# Side-chain replacements in a minibinder against 3-oxoacyl-[acyl-carrier-protein] reductase

The target is 3-oxoacyl-[acyl-carrier-protein] reductase.

Target sequence: MASTETSNGASSSDGSTSSAPQVQTKINLSGKVIAITGANRGIGLGIAECCLDNDAAKVYSIDLLEPGEEFEAVSKRYPGRFFAIQADATKEESITKAVDQVVSEAGAIHGMVCNAGRTKHKAALDFTTEEIEQLFAINLFGAFYTARAAARAFIKLGVKGSIVFTASMASHRPNKRVPSAPYGATKAGVRNMTKTLAMEWAQYGIRVNSVSPGLVKTAMTYWVPQQPDWEQQLKYYGGIPRLAEVQEIGTAYVYLLSDAASYTTSIDMQVNGCIGIC

Starting binder sequence: GFDLSEFVDEDDEDADEVKVAMKAAEELLNSDDPEVMFDLLRFLSDLQINGMTEKQDEAITRIMEEMARRRRR

This is the structural model for those sequences.
């Protein structure tokens, strides 16, 4: 027979009261409802799968595109736990409706990954005004709208939620041969606004962080280890001389979304194996 | 010779990033400078982060496969 003694021994005779937070040391998402923008495919889908594999109760992909075969394959592995909602992150009303739908269907929302984005690479003098505006509309303004919609839902529900932005190595270092000043600016903006939002929303128990992924092993990069000089090419930069597995990126999001990260806010977590920082 | 342009659909409105990939792959094919490979890999990382269409992904993957095949020779 197990005996459980409940006592509140933290009381003080000096009139001050404080309650120590319940510290969770396990890194998982048990019981959590997570929404991820841009998760129908690519790295967003990888993040979603990682959340599901770490016991997220439900994961919602909020994406402009219809779900495809890659999405359906993951959904079959996690029946009843992975869903798609179509929305345009460049329109705050659209993303707000998507967040409301998550709450309506799941009864909660505990985390938001602001991951939707796009690229355009060309010399600064060759960018049109429209191209620049489109990059900012989704990568920066859309990320802000998504974060704000999530924060409003957290506050309304009384949830101490977690928001994670996807930044990029481009927020830290330019690409000499394939430049994109506007793209890098949007990702640096994401990294910087993470700090202010973390500061402002701490009063609600909301944490705000970003992740800057490095080089990832995918179909597009599988050829790299097939080159005769590939390890020496990567060793030239120092660090871990390989591409990251997608799961190595995804676990950073799992940590930041989890209660184990209860004191982690305002950071950019670089997951890059120390390759290319200089 | 070698002509990676066969993998580019000029009528695709999103062809710009496929063309960038083609040019970067051609540069790597003609270079053993580690800076060239690294810059290509960082560009591919940006694409992987940000919602490429399946058509773009397939086209760029084919370009990288052909470059890699020729570079191993």
């Amino acid at each position: 027979m197990a005996s459980t003694e409940t006592s509140n021994g933290a009381s003080s005779s000096d009139g001050s009261t404080s309650s120590a937070p319940q510290v969770q040391t396990k890194i998982n998402l048990s019981g959590k409802v997570i929404a991820i923008t841009g998760a129908n495919r690519g790295i967003g889908l990888g993040i979603a799968e990682c959340c599901l594999d770490n016991d997220a109760a439900k994961v919602y992909s909020i994406d402009l595109l219809e779900p495809g075969e890659e999405f359906e394959a993951v959904s079959k592995r996690y029946p009843g736990r992975f869903f798609a909602i179509q929305a345009d992150a460049t329109k705050e009303e659209s993303i707000t409706k998507a967040v409301d739908q998550v709450v309506s269907e799941a009864g909660a929302i505990h985390g938001m990954v602001c991951n939707a984005g796009r690229t355009k690479h060309k010399a600064a003098l060759d960018f049109t005004t429209e191209e620049i505006e489109q990059l900012f509309a989704i990568n920066l303004f859309g990320a802000f709208y998504t974060a704000r919609a999530a924060a409003r839902a957290f506050i309304k529900l009384g949830v101490k939620g977690s928001i994670v932005f996807t930044a990029s190595m481009a927020s830290h270092r330019p690409n000499k041969r394939v430049p994109s000043a506007p793209y890098g600016a949007t990702k640096a903006g994401v990294r910087n606004m993470t700090k202010t939002l973390a500061m402002e929303w701490a009063q609600y128990g909301i944490r705000v962080n970003s992740v800057s992924p490095g080089l990832v092993k995918t179909a597009m990069t599988y050829w790299v280890p097939q080159q005769p000089d590939w390890e020496q090419q990567l060793k030239y930069y120092g660090g871990i001389p390989r591409l990251a597995e997608v799961q190595e990126i995804g676990t950073a999001y799992v940590y930041l979304l989890s209660d184990a990260a209860s004191y982690t806010t305002s950071i950019d977590m670089q997951v890059n194996g120390c390759i290319g920082i200089c | 010779g070698f002509d990676l342009s066969e993998f580019v659909d000029e009528d695709d409105e999103d062809a710009d990033e496929v063309k960038v990939a083609m040019k970067a792959a051609e540069e790597l094919l003609n270079s053993d400078d580690p800076e060239v490979m690294f810059d290509l890999l960082r560009f591919l990382s940006d694409l992987q982060i940000n919602g490429m269409t399946e058509k773009q992904d397939e086209a760029i993957t084919r370009i990288m496969e052909e470059m890699a095949r020729r570079r191993r020779r």

All structures and binding effects here come from computational prediction, so treat them as plausible estimates that have not been measured.

## Step 1: D33W + I49Y

This pair is predicted to diminish binding sharply relative to the starting design. Binder D33, in a loop, forms a salt bridge with target R177, whereas tryptophan has no charge to offer and only grazes R177 and Q233. In the binder's second helix, I49 rests against target P213, and tyrosine keeps that contact while also reaching target I43 and T166.

The lost charge pair could be responsible, as could a bulky ring in a tight spot, and the two cannot be separated here. The starting design remains the running best.

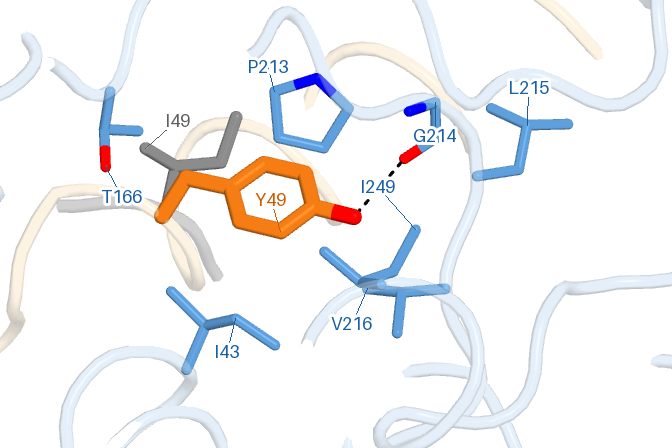
Binder I49Y near target I43, T166 and P213, with the old side chain in gray, the new one in orange and target residues in blue. The close-ups each come from a single predicted structure, whose polar contacts are dashed; some don't hold up in repeat predictions, and the text doesn't count them.

## Step 2: E27S + L44S

Together, these replacements are predicted to diminish binding. E27, in the binder's first helix, also pairs with target R177, and the short, neutral serine finds no stable partner. L44, in the second helix, lies against target M220 and T221, which serine hardly reaches.

The binder gives up both a salt bridge and a hydrophobic contact, and either loss might explain the result. Neither replacement is kept.

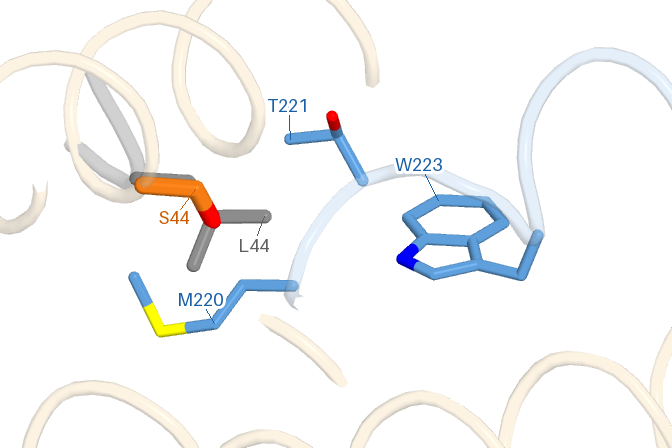
Binder L44S beside target M220, T221 and W223.

## Step 3: E17D + N50R

Predicted binding is diminished by this combination. Binder E17, in the first helix, lies along target T119, K120 and H121. Aspartate, one methylene shorter, retains hydrogen bonds to T119 and H121 but loses the packing and the bond to the K120 backbone.

Binder N50, at the end of the second helix, nestles against target G117, R118, T119 and Y183, hydrogen bonding to Y183 and the R118 backbone. Arginine makes only glancing contact there. A long cation may be a poor fit so close to target K187, although E17D could share the blame. Both are dropped.

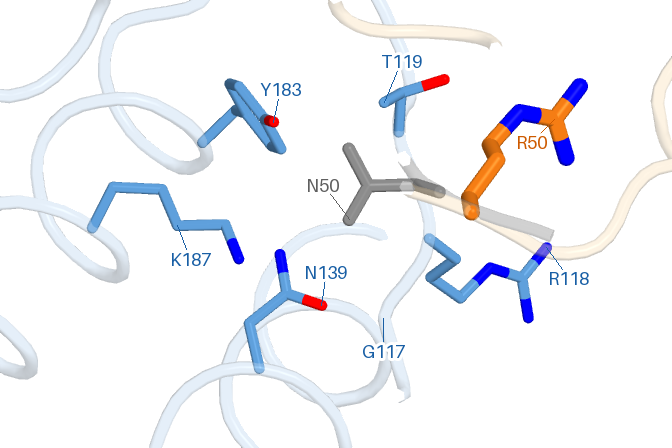
Binder N50R with target G117, R118, T119, Y183 and K187.

## Step 4: R72G

This replacement is predicted to leave binding essentially unchanged. R72, at the tail of the binder's third helix, touches and hydrogen bonds to target Q226, while glycine merely brushes Q227. A flexible side chain near the terminus probably gains little from a hydrogen bond that water could also supply. With no clear gain, R72 stays.

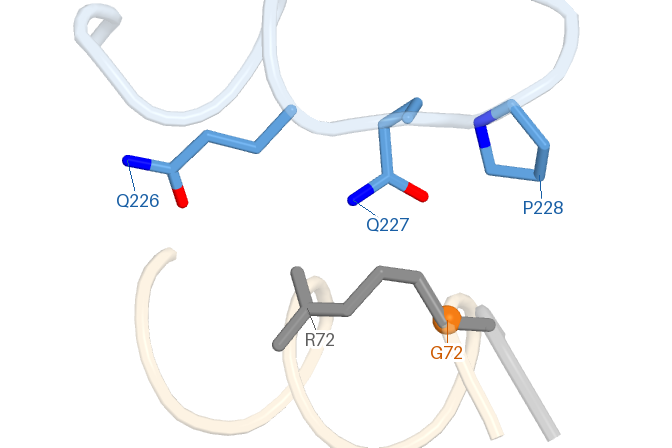
Binder R72G near target Q226, Q227 and P228.

## Step 5: A68E

Glutamate here is predicted to diminish binding. Binder A68, in the third helix, sits against target W223 and hydrogen bonds through its backbone to Q227. Glutamate still touches W223, but the backbone bond disappears. Binder R71 also loses its packing against Q227, and R72 lets go of Q226.

The likely reading is that a small side chain allows the end of this helix to lie close to the target, and a larger, charged one disturbs the fit. Alanine is retained.

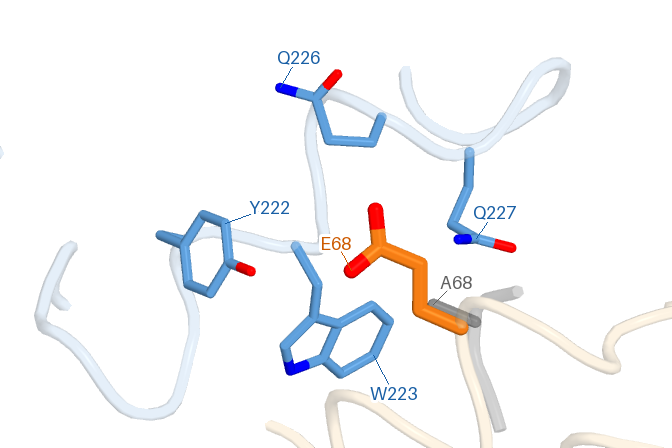
Binder A68E beside target Y222, W223, Q226 and Q227.

## Step 6: F43I

The prediction is that isoleucine diminishes binding. Binder F43, in the second helix, contacts target H121 and V178, and isoleucine touches the same residues. Nearby, however, binder E17 loses its hold on target T119 and the K120 backbone.

A branched aliphatic group may fill this space less well than a flat ring, which can lie against a histidine. The contacts alone do not settle it, and F43 stays.

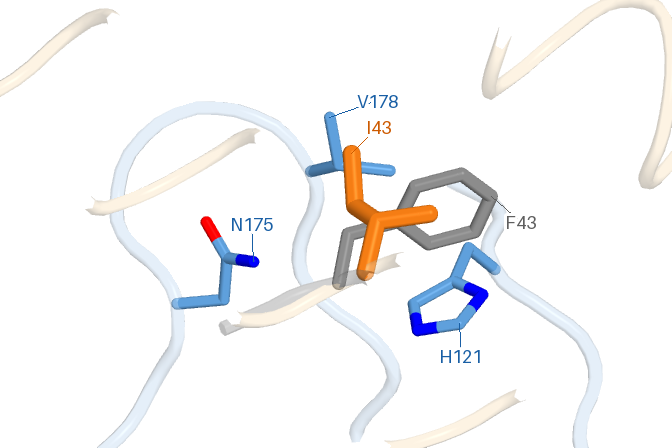
Binder F43I with target H121, N175 and V178.

## Step 7: L44I

Predicted binding holds about level. Isoleucine at binder position 44 covers target M220 and T221 just as leucine does. Elsewhere, binder R42 trades hydrogen bonds to the backbone of target R173 and P174 for one to G276, with no evident net effect.

This patch seems to accept either hydrophobic side chain of this size. The running best keeps leucine.

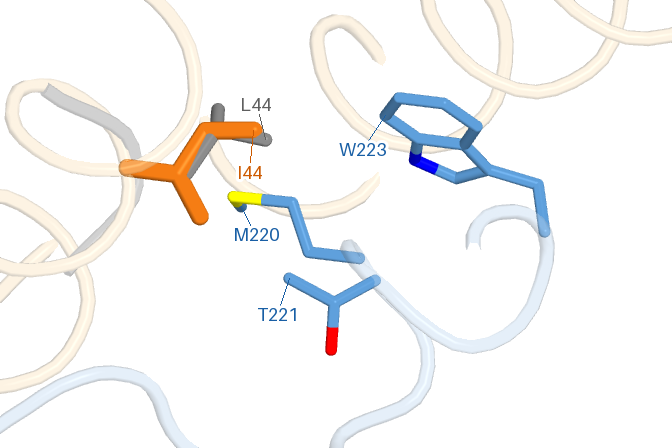
Binder L44I next to target M220, T221 and W223.

## Step 8: E54R

Reversing this charge makes no appreciable difference to predicted binding. E54, early in the binder's third helix, is only in passing contact with target R41. Arginine skims R41, E69 and E70 without forming a salt bridge. The position is probably too peripheral for its charge to count for much, and the replacement is not adopted.

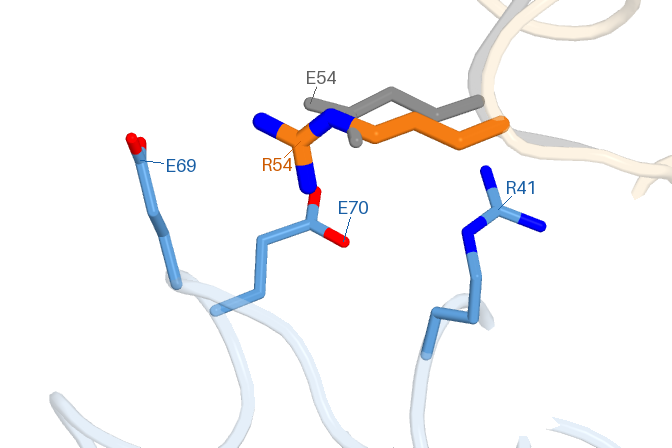
Binder E54R near target R41, E69 and E70.

## Step 9: L47F + M67V

These replacements are predicted to diminish binding substantially. L47, in the binder's second helix, spans target T119 and M220, but phenylalanine contacts only T119. M67, in the third helix, reaches target W223, while the shorter valine has no lasting contact with the target. Binder L41 comes away from W223 too.

Both new residues are hydrophobic, so shape and reach are the likely problems. Thinner packing around target M220 and W223 is a plausible cause, though neither replacement is tested alone. Both are discarded.

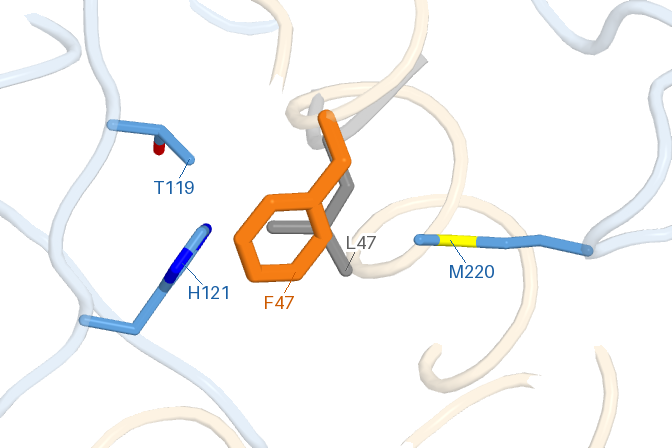
Binder L47F among target T119, H121 and M220.

## Step 10: N50D

Aspartate is predicted to boost binding. Like asparagine, it fits against target G117, R118 and Y183 and hydrogen bonds to Y183. It gives up the bond to the R118 backbone and the packing on T119, but gains a salt bridge with target K187.

The two side chains are nearly the same shape, so the benefit probably comes from placing a negative charge beside that lysine. This also fits the poor showing of the pair containing arginine in step 3. N50D is carried forward in the new running best.

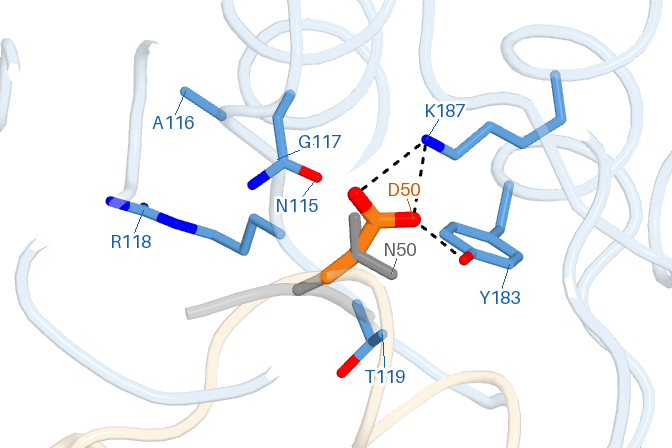
Binder N50D with target G117, R118, T119, Y183 and K187.

## Step 11: F43V

Against the new running best, valine is predicted to diminish binding severely. Binder F43 normally rests on target H121 and V178, but with valine the complex has no reliable predicted arrangement, so new contacts cannot be described.

Valine is smaller than the isoleucine of step 6, and its predicted penalty is larger. That suggests the site needs the bulk of the ring, and perhaps its flatness. F43 is kept.

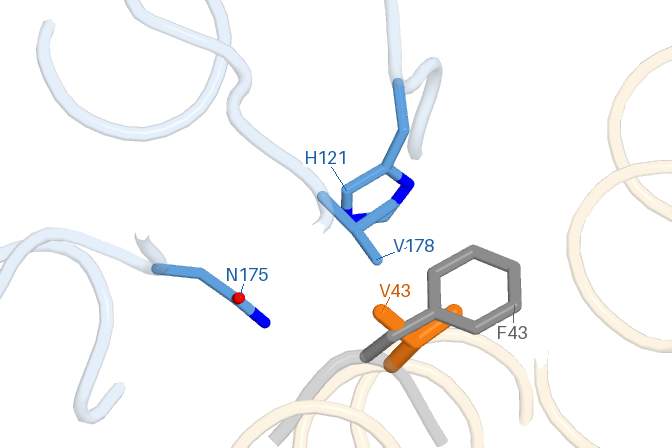
Binder F43V near target H121, N175 and V178.

## Step 12: F43Y + D46E

Although both replacements are conservative, the pair is predicted to diminish binding. Tyrosine at binder position 43 keeps the contacts with target H121 and V178. One turn along the helix, binder D46 touches target H121 and Y183 and hydrogen bonds to H121. Glutamate preserves that bond and the Y183 contact but no longer packs against H121.

In the first helix, binder D16 loses its salt bridge to target K120, and E17 leaves T119. The added hydroxyl or the longer acid may crowd this loop of the target, but which is unclear. Neither is carried forward.

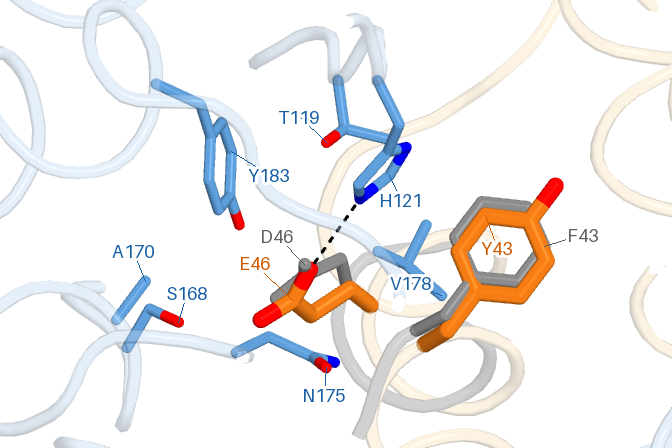
Binder F43Y and D46E with target T119, H121, V178 and Y183.

## Step 13: D50H

Compared with aspartate, histidine is predicted to diminish binding. At binder position 50 it packs against target G117, R118, T119 and Y183, hydrogen bonding to Y183 and the G117 backbone. What it lacks is the salt bridge to K187.

Histidine makes good local contacts and still falls short, which supports the inference that negative charge is what this site favors. D50 remains.

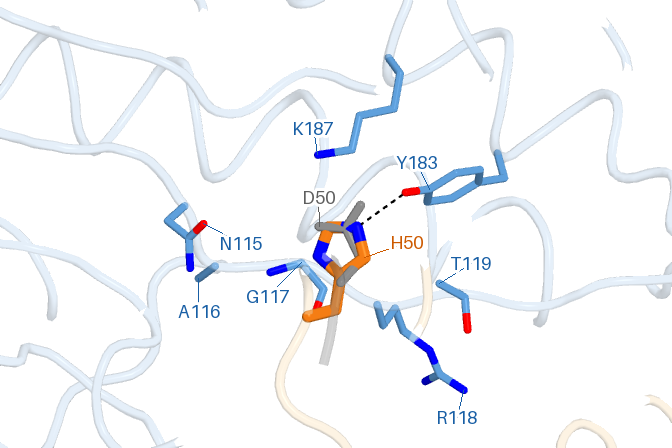
Binder D50H beside target G117, R118, T119, Y183 and K187.

## Step 14: D39W + T61A

This combination is predicted to diminish binding by a wide margin. D39, in the binder's second helix, forms a salt bridge with target R177 and hydrogen bonds to its backbone. Tryptophan loses both, although it lies against N175, K176 and R177 and keeps the binder's backbone bond to N175. In the third helix, binder T61 contacts target A219 and M220, while alanine scarcely touches A219.

As in step 1, a tryptophan displaces an acid paired with R177, which makes that loss a reasonable suspect. The reduced packing at position 61 may also contribute. The running best is unchanged.

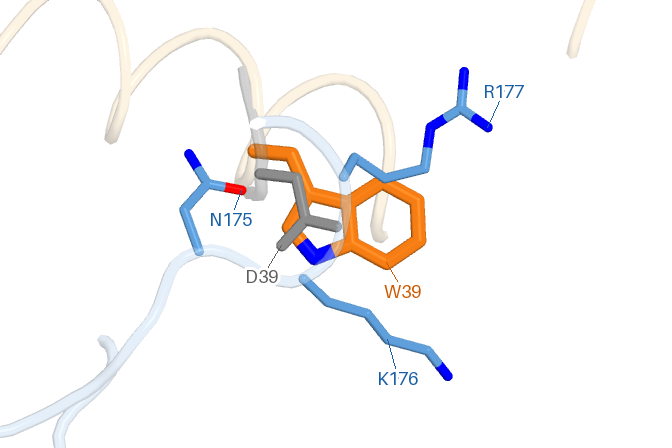
Binder D39W along target N175, K176 and R177.

## Step 15: R42Q + M52E

Together, these are predicted to boost binding. R42, in the binder's second helix, hydrogen bonds to the backbone of target G276 but puts its positive charge close to target R173. Neutral glutamine removes that pairing of like charges, hydrogen bonds to both the side chain and backbone of R173, and packs against M169 and N175.

M52, in the loop after that helix, touches target M220 and hydrogen bonds through its backbone to target R41. Glutamate instead forms a salt bridge with target R118. Both replacements suit a positively charged surface, so either or both could supply the gain. Binder E17 loses its T119 contacts here too, so that loss alone is a doubtful explanation for earlier setbacks. Both replacements are kept.

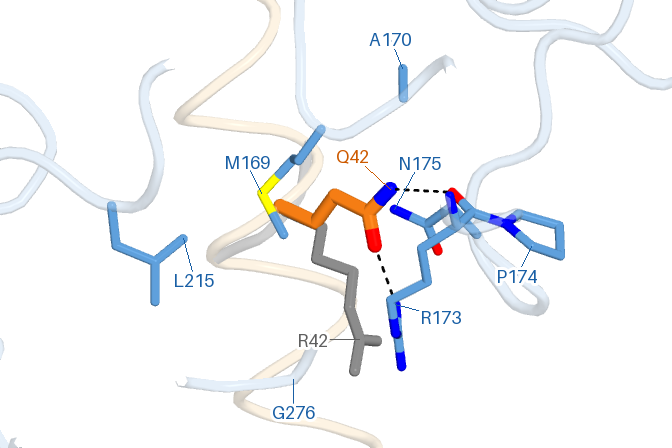
Binder R42Q with target M169, R173, N175 and G276.

## The resulting design

The best design overall carries R42Q + N50D + M52E. It is predicted to bind better than the start, and its modelled interface is a confident one.

Final binder sequence: GFDLSEFVDEDDEDADEVKVAMKAAEELLNSDDPEVMFDLLQFLSDLQIDGETEKQDEAITRIMEEMARRRRR

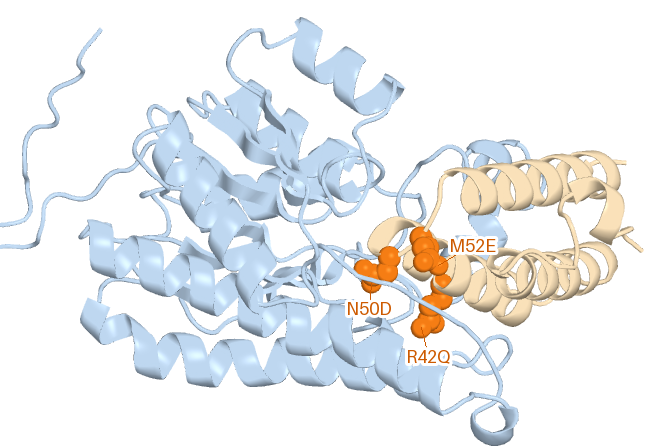
The whole final complex, with the target in pale blue, the binder in pale orange and the side chains that differ from the start as orange spheres.

## What this target wants from a binder

The predictions favor acids facing the target's basic residues, mostly from the binder's second helix and its flanking loops. The clearest case is a short acid at binder position 50, beside target K187 and Y183. Neutral, polar Q42 by target R173 and acidic E52 by R118 are favored as a pair. Binder E27, D33 and D39, around target R177, look worth preserving, though each was replaced only alongside another residue.

For packing, the predictions favor phenylalanine at binder position 43 against target H121 and V178, leucine or isoleucine at 44 against M220 and T221, and a small residue at 68 beside W223. Evidence for keeping binder E17, D46, L47, I49, T61 and M67 is less direct, since it comes from paired replacements. Binder positions 54 and 72 appear tolerant.

The predictions argue against putting positive charge near target R173 or K187, trading salt bridges for large aromatics, and shortening the hydrophobic side chains that reach target H121, M220 and W223.